# Editing an antibody against a glycerol dehydratase reactivation subunit

The target is the probable glycerol dehydratase-reactivating factor small subunit from Citrobacter freundii.

Target sequence (residues carry no prefix): MSLSSPGVHLFYHSRWQGTRVLDELCWGLEEQGVPCRAICCDDHDCALALGKLAAKSSTLRVGLGLNATGDIALTHAQLPEDRALVCGHTRAGTAQIRTLGANAGQLVKVLPFSEIK

Starting Fv and first baseline (H: for heavy, L: for light, each numbered sequentially): VH: QVQLQQSGPRLVRPSQTLSLTCAISGDSITNTKADWSWIRQSPSRGLEWLGRTYVSKKVRNDYAVSVKSRITVNPDTSRNQFTLQLNSVTPEDTALYYCARENLYDGDEPGEGLAYWGQGTLVTVSS VL: QSALTQPASVSGSPGQSITISCTGTSSDIQYTNAVNWYQQHPDKAPKVLLYEVSERPSGVSSRFSGSKSGNTASLTISGLQAEDQADYHCSSYDSNTERVFGGGTKLTVL

Backbone model:
């Protein structure tokens, strides 16, 4: 059995592999004590679709998607298919990407213990 | 070393289509770590970004709102080049046109921006 | 009309420091780290000078530095040299992720 906190999964388009974008997202989550598991997935054009796949694969039911154009979506497996919790874009710069990761980690910690209305 | 070589006509009549080509050497248009852009420069407007293309399983394009109804950027993977077509030109489209490679972040030496530019093509739109 | 405002010209003497400003909206400058500077000599294409406000690509002198405060980004050139005479352009992305540029600043080295 895992002794660590459940992690957020990040499904990302392969163009971002080995980039500072992935590092900053995951470092933001890890600052909040939330492990990040990044999985390359080229099957979808939509960041929200990638985020939903990531959420469904995570025991937290929360996932991040990063598509080829740089769109980033945070979502939950139980939200409607067209609904994200948070959106971002890589062109906002690495500092904003780091903040998005940290906010995702904060939201995950609230979701397991309370219902967000 | 990445080089971008432009070609195309330098005089275009009003209402016609401006067409320019950017040939890439030292890199591939299918490089997943790059976007391929057109920019123009005029005394009255300075530098203007016109649009970009990215090639993966499918072609993706983003165009500036100001030209979106008239612009097409076409990649050609077999010739390792991309073209700009701007329809229905007017004298206000007279400018120095550049192609450029937009670098994405990479893991070893992150540098975002328009790092490689073509030599520029001055296009005059006049009857 | 440029989305980003720069002074049309600045001048300085060799050895001095000069600063070029770039002012935009909160979405174009304040709330983004993706602010770039380009140097352009006559009859040449622009060259990346700084990215992400203050980062220097390999080969760019430490005499070039960048900062931002509020809606204004700044390029500072210390130890001014004759070869610094050029046009300087700032750039960012707007809220639609379109790349936008300032109107450009002509630097004259006296």

Nothing here is measured: every structure and outcome is a computed prediction.

## Mutant 1

Q: Is the mutant with H:S56G, H:Y105F, H:E109S and L:T32D predicted to bind more strongly?

A: No, it is predicted to bind more weakly, so the baseline stays. In CDR-H3, H:Phe105 loses the tyrosine's packing against Val21 and Thr94. In CDR-L1, L:Asp32 rests against Arg91 instead of hydrogen bonding to the Ala92 backbone. The pose shifts, breaking the salt bridges from H:Asp35 to Arg91 and H:Lys58 to Asp45, and a new one from H:Lys57 to Asp42 apparently cannot compensate.

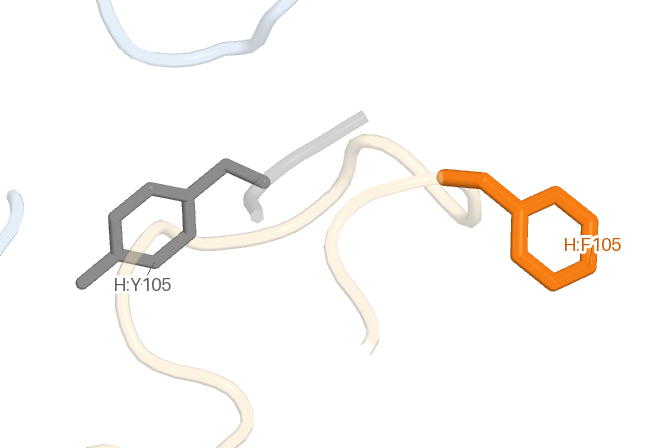
H:Y105F, with the old binder overlaid on the new pose: old side chain gray, new orange, and no target residue (blue elsewhere) close enough to draw. In every panel, a dashed line is a polar contact in that particular model; the text follows the consensus of the predictions, so the two can differ.

## Mutant 2

Q: Do H:L104F, L:Y31F, L:A34V and L:T97N hurt or help binding?

A: They hurt predicted binding and are dropped. L:Asn97 in CDR-L3 gains a hydrogen bond to His89, but H:Phe104 in CDR-H3 loses the leucine's contact with Trp16, and L:Phe31 lacks the old backbone hydrogen bond to Gln96. The bridge from H:Asp35 to Arg91 also breaks. These losses probably outweigh the gains.

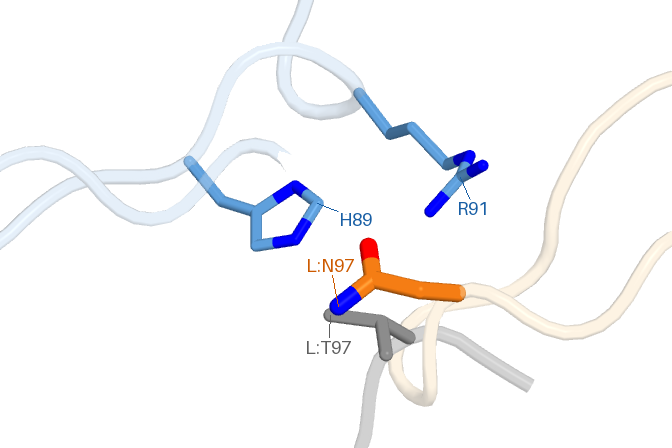
L:T97N with target His89 and Arg91.

## Mutant 3

Q: Do H:T32W, H:D35W, H:G107N and L:T32Q leave the target bound more firmly than the baseline does?

A: No, far less firmly in the prediction, which yields no reliable pose. In the baseline's CDR-H1, H:Thr32 lies against Arg15, while H:Asp35 forms salt bridges with Arg15 and Arg91. Bulky, neutral tryptophans plausibly crowd this spot and deprive the arginines of a negative partner.

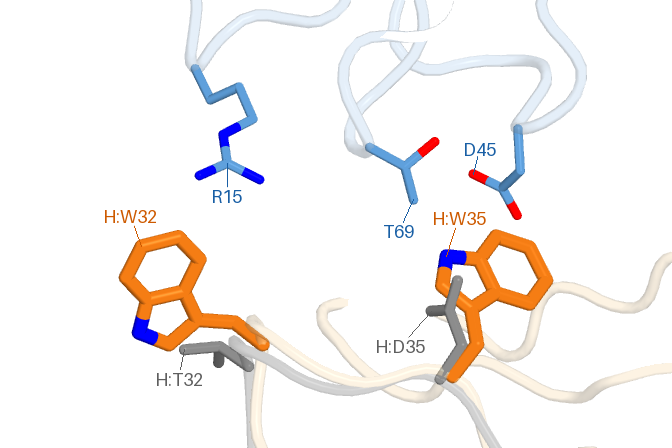
H:D35W and H:T32W with target Arg15, Asp45 and Thr69, the old binder overlaid on the new pose.

## Mutant 4

Q: Are H:D35E and H:K58H predicted to strengthen binding?

A: No, predicted binding is much weaker. H:Glu35 keeps the bridge to Arg91 but loses Arg15, suggesting that length matters as well as charge. In CDR-H2, the shorter, mostly neutral H:His58 loses the lysine's bridge to Asp45, and H:Arg60 switches from Asp45 to Asp71. Either edit could be responsible.

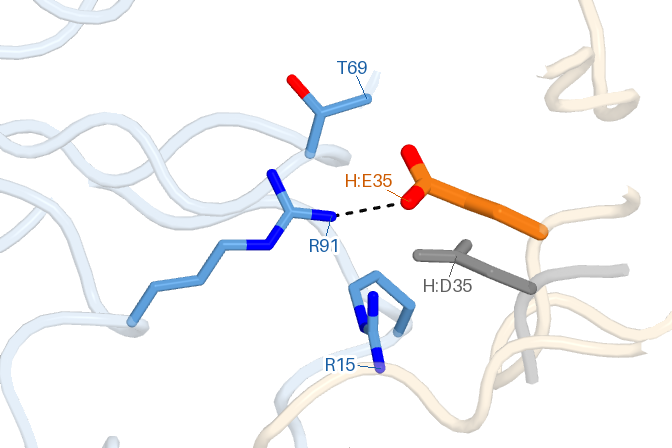
H:D35E with target Arg15, Thr69 and Arg91.

## Mutant 5

Q: Does pairing H:K33D with H:D106L hurt or help?

A: It hurts predicted binding badly, and the binder cannot be placed with confidence. The baseline's H:Lys33 lies along Arg15 and Thr19 and donates a hydrogen bond to the Gln17 backbone, which a short carboxylate is ill-suited to do. H:Asp106 only brushes Gly18, Thr19 and Arg20, though its charge may also matter.

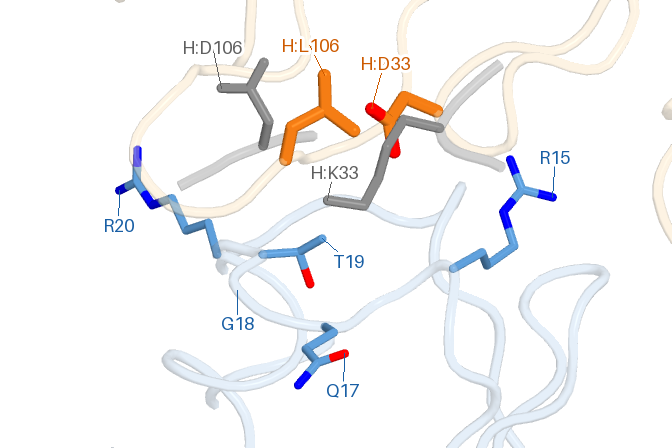
H:K33D and H:D106L with target Arg15, Gln17, Thr19 and Arg20.

## Mutant 6

Q: Is the target held more firmly with H:A34W, H:R52W, H:R60N and H:L104W?

A: No, the modelled hold is far weaker, with no dependable pose. Tryptophans replace H:Ala34 and H:Leu104, both beside Arg15, and H:Arg52, beside Arg91, which may add too much bulk. Neutral H:Asn60 also cannot reproduce the arginine's salt bridge to Asp45.

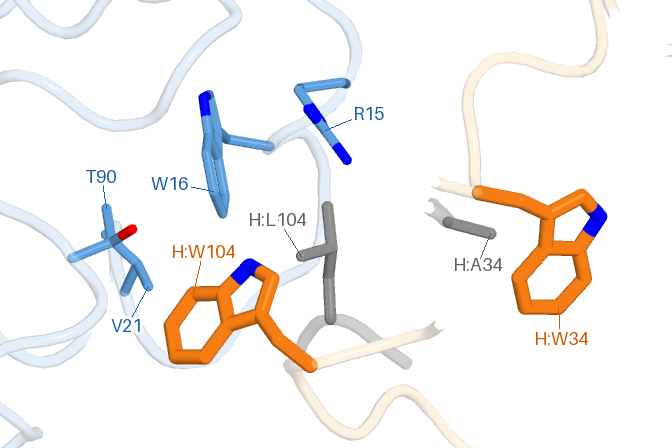
H:L104W and H:A34W with target Arg15, Trp16, Val21 and Thr90.

## Mutant 7

Q: Is the mutant carrying H:R52W and H:Y105H expected to bind more strongly?

A: No, it is expected to bind more weakly. H:Trp52 in CDR-H2 removes a positive charge close to Arg91 and contacts Thr69, which looks attractive. However, the smaller H:His105 gives up Val21 and Thr94, merely grazing Thr19 and Arg20, and L:Tyr31 loses its backbone bond to Gln96. Any relief from repulsion seems insufficient.

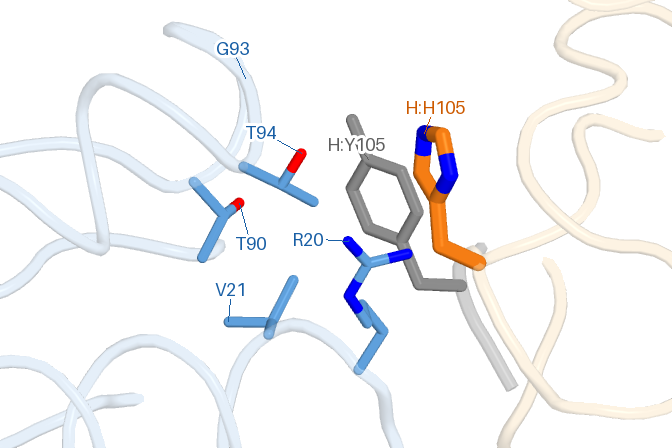
H:Y105H with target Arg20, Val21 and Thr94.

## Mutant 8

Q: Do H:K33T and H:Y105T help or hurt?

A: They sharply hurt predicted binding and leave the pose uncertain. Threonine is probably too short either to reach the Gln17 backbone as H:Lys33 does or to span Val21 and Thr94 like the H:Tyr105 ring.

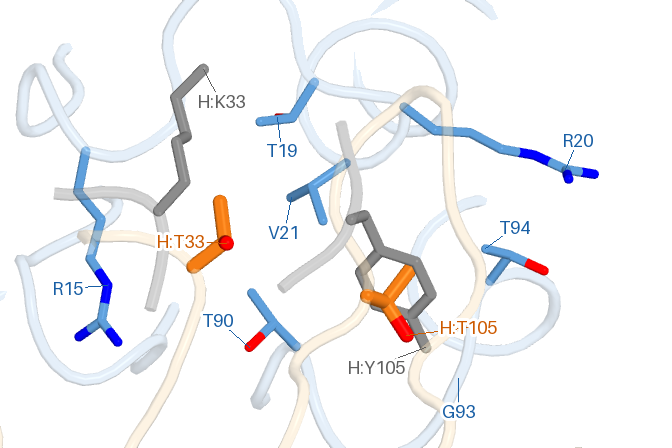
H:Y105T and H:K33T with target Arg15, Thr19, Val21 and Thr94.

## Mutant 9

Q: Do H:T32F and H:K33Q give a firmer grip than the baseline?

A: No, the predicted grip is looser. Locally, little looks amiss: H:Phe32 keeps its Arg15 contacts and adds Ser14, while H:Gln33 hydrogen bonds to the backbones of Arg15 and Gln17. The cost may lie elsewhere, as H:Tyr105 leaves Val21 and Thr94 for Thr19 and H:Arg60 comes off Ala68.

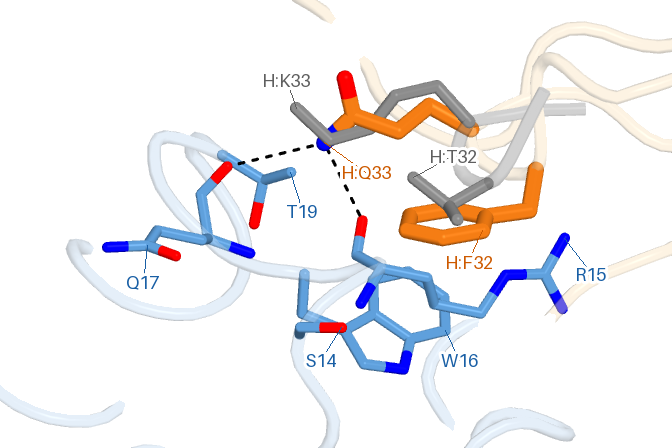
H:K33Q and H:T32F with target Ser14, Arg15, Gln17 and Thr19.

## Mutant 10

Q: Is H:Y105T combined with L:Y93D predicted to bind more strongly?

A: No, predicted binding is far weaker, and no trustworthy pose emerges. Both edits remove aromatic packing: H:Tyr105 against Val21 and Thr94, and L:Tyr93 in CDR-L3 against Arg91. Aspartate could in principle pair with that arginine, but it does not rescue this combination.

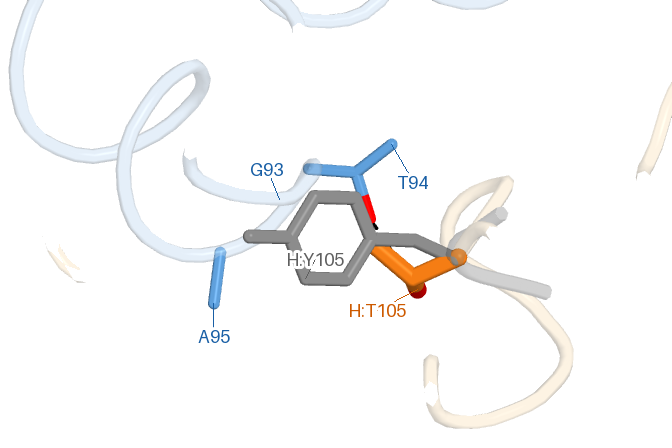
H:Y105T with target Gly93, Thr94 and Ala95, the old binder overlaid on the new pose.

## Mutant 11

Q: Do H:T32E and H:K58N hurt or help binding?

A: They hurt greatly in the prediction, leaving no credible pose to inspect. Asparagine lacks the charge that pairs H:Lys58 with Asp45, and glutamate may fit poorly where the small H:Thr32 meets Arg15. The starting design remains the baseline.

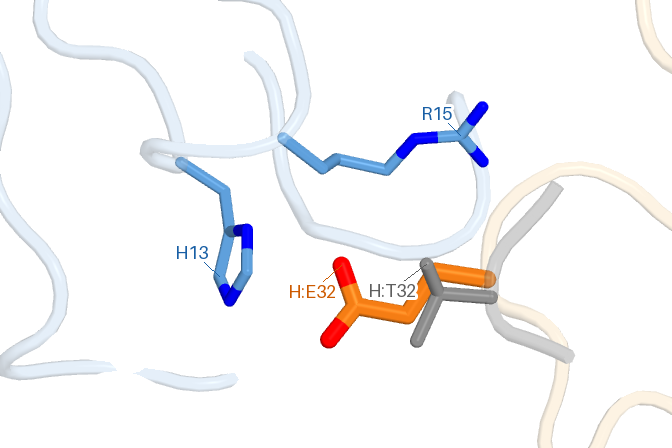
H:T32E with target His13 and Arg15, the old binder overlaid on the new pose.

## Mutant 12

Q: Do H:Y54L and H:R60Y leave the target more firmly bound?

A: Yes, more firmly in the prediction, and both CDR-H2 edits enter the baseline. H:Leu54 preserves the packing against Arg15 and Ala68, so a ring seems unnecessary there. H:Tyr60 trades the Asp45 salt bridge for a hydrogen bond and lies against Asp45 and Thr69 as well as Ala68. Broader packing with a polar link retained may explain the gain, although neither edit is tested alone.

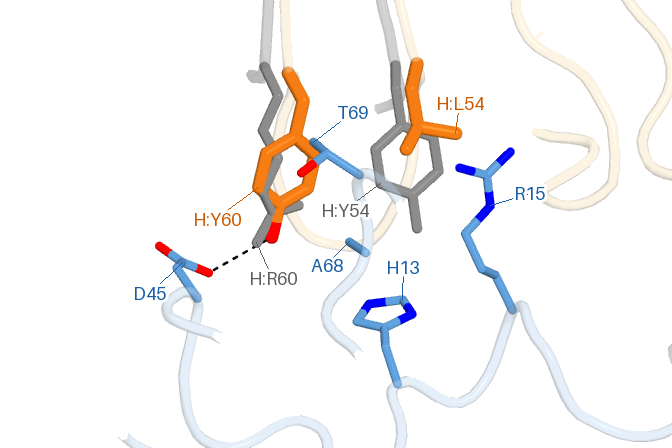
H:R60Y and H:Y54L with target Arg15, Asp45, Ala68 and Thr69.

## Mutant 13

Q: Are H:T32S and H:P110E predicted to strengthen binding?

A: Yes, predicted binding is slightly stronger, and both carry forward. H:Ser32 keeps threonine's packing and backbone hydrogen bond with Arg15, so the methyl group appears dispensable. H:Glu110 in CDR-H3, like the proline before it, makes no lasting target contact. H:Tyr105 picks up Gly93, but the contacts do not show which edit helps.

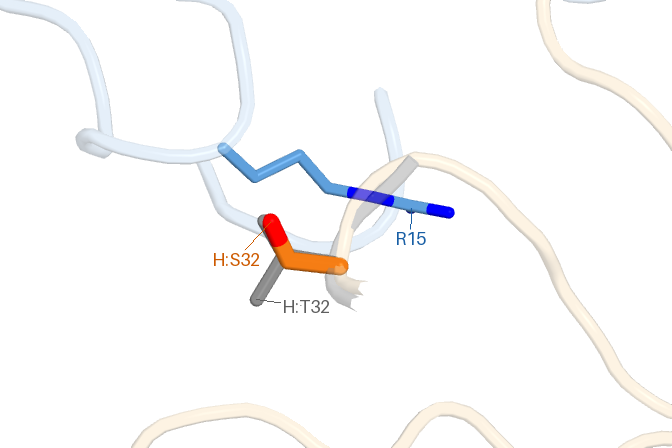
H:T32S with target Arg15.

## Mutant 14

Q: Do L:T32S, L:P57A, L:T97N and L:R99E hurt or help?

A: They help predicted binding slightly, and all join the baseline. The contacts do not explain why. L:Ser32 loses the hydrogen bond to the Ala92 backbone, L:Asn97 sits against His89 as threonine does, and H:Tyr105 releases Gly93. The other edited positions have no stable target contact before or after.

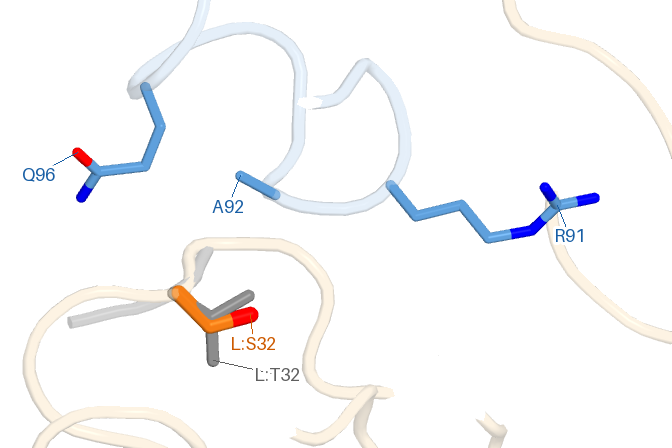
L:T32S with target Arg91, Ala92 and Gln96.

## Mutant 15

Q: Is the target held more firmly with H:L54F, H:K58N, L:A34D and L:N97G?

A: No, much less firmly as modelled, so the baseline stands. H:Phe54 loses Ala68, H:Asn58 loses the Asp45 bridge, and L:Gly97, lacking a side chain, only skims His89 and Arg91. The binder shifts, breaking the CDR-H1 hydrogen bonds to Arg15 and Gln17. As in mutants 4 and 11, the missing lysine is a plausible contributor.

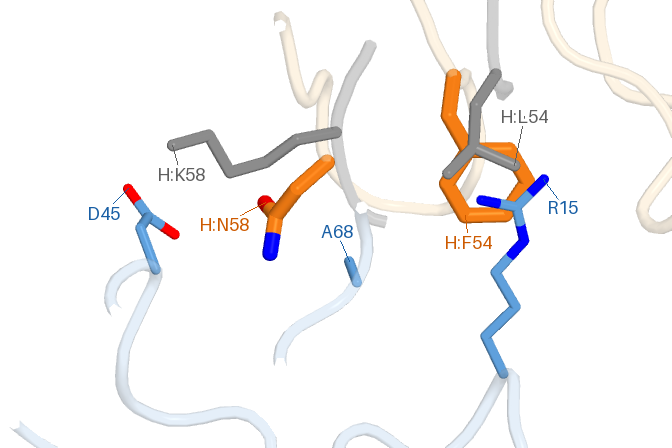
H:L54F and H:K58N with target Arg15, Asp45 and Ala68.

## Mutant 16

Q: Is the mutant with H:S32D, H:L104Y, L:E52L and L:Y93A predicted to bind more strongly?

A: No, it is predicted to bind far more weakly and is discarded. In CDR-L2, nonpolar L:Leu52 cannot make glutamate's hydrogen bonds to the Thr94 backbone and side chain. H:Tyr104 loses Arg15 and Trp16, L:Ala93 scarcely reaches Arg91, and H:Glu102 loses its bridge to Arg91, although H:Asp62 gains one. H:Asp32 keeps its Arg15 contacts, so the damage probably comes from the other edits.

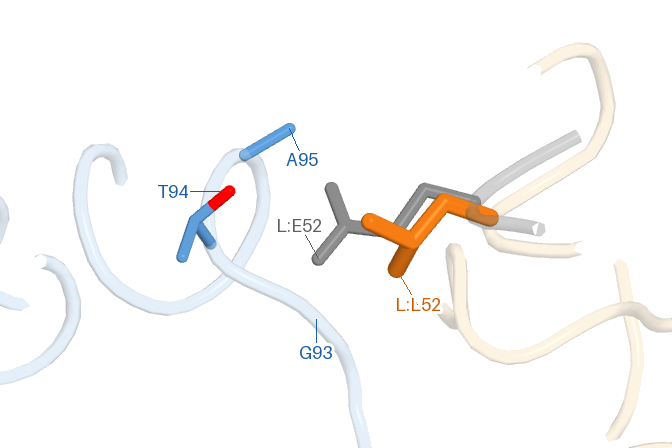
L:E52L with target Gly93, Thr94 and Ala95.

## What this target wants

The best design is mutant 14, carrying H:T32S, H:Y54L, H:R60Y, H:P110E, L:T32S, L:P57A, L:T97N and L:R99E. It fares far better than the start in the predictions, with a confidently modelled interface.

Final sequence: VH: QVQLQQSGPRLVRPSQTLSLTCAISGDSITNSKADWSWIRQSPSRGLEWLGRTLVSKKVYNDYAVSVKSRITVNPDTSRNQFTLQLNSVTPEDTALYYCARENLYDGDEEGEGLAYWGQGTLVTVSS VL: QSALTQPASVSGSPGQSITISCTGTSSDIQYSNAVNWYQQHPDKAPKVLLYEVSERASGVSSRFSGSKSGNTASLTISGLQAEDQADYHCSSYDSNNEEVFGGGTKLTVL

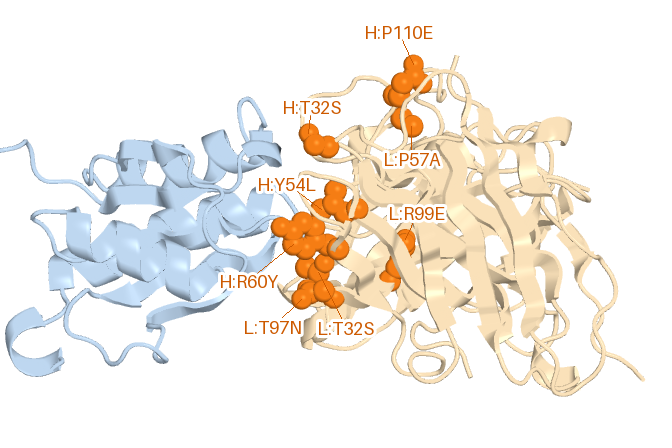
The final complex, with the target pale blue, the binder pale orange and side chains differing from the start as orange spheres.

Because every mutant combines edits, preferences at single positions are inferences. The predictions favor surrounding the target's helical Arg15 and Arg91 with acids and packing surfaces. The short H:Asp35 bridges both, while H:Glu102 and aromatic L:Tyr93 engage Arg91. Leucines suit the flanks of Arg15, with H:Leu54 also reaching Ala68 and H:Leu104 reaching Trp16, and a small residue such as H:Ser32 fits alongside.

Around the target's Asp45 loop, they favor positive H:Lys58 and the ring and hydroxyl of H:Tyr60. Elsewhere, they favor the long donor H:Lys33 for the Gln17 backbone, H:Tyr105 against Val21, and the acceptor L:Glu52 at Thr94, near the backbone bond between L:Asn33 and Ala92.

The predictions argue against crowding the arginines with tryptophans, enlarging H:Leu104, removing the charge of H:Lys33 or H:Lys58, and shrinking H:Tyr105 or L:Tyr93. Even conservative edits deserve caution, since H:D35E and H:Y105F each lose contacts in mutants predicted to bind more weakly.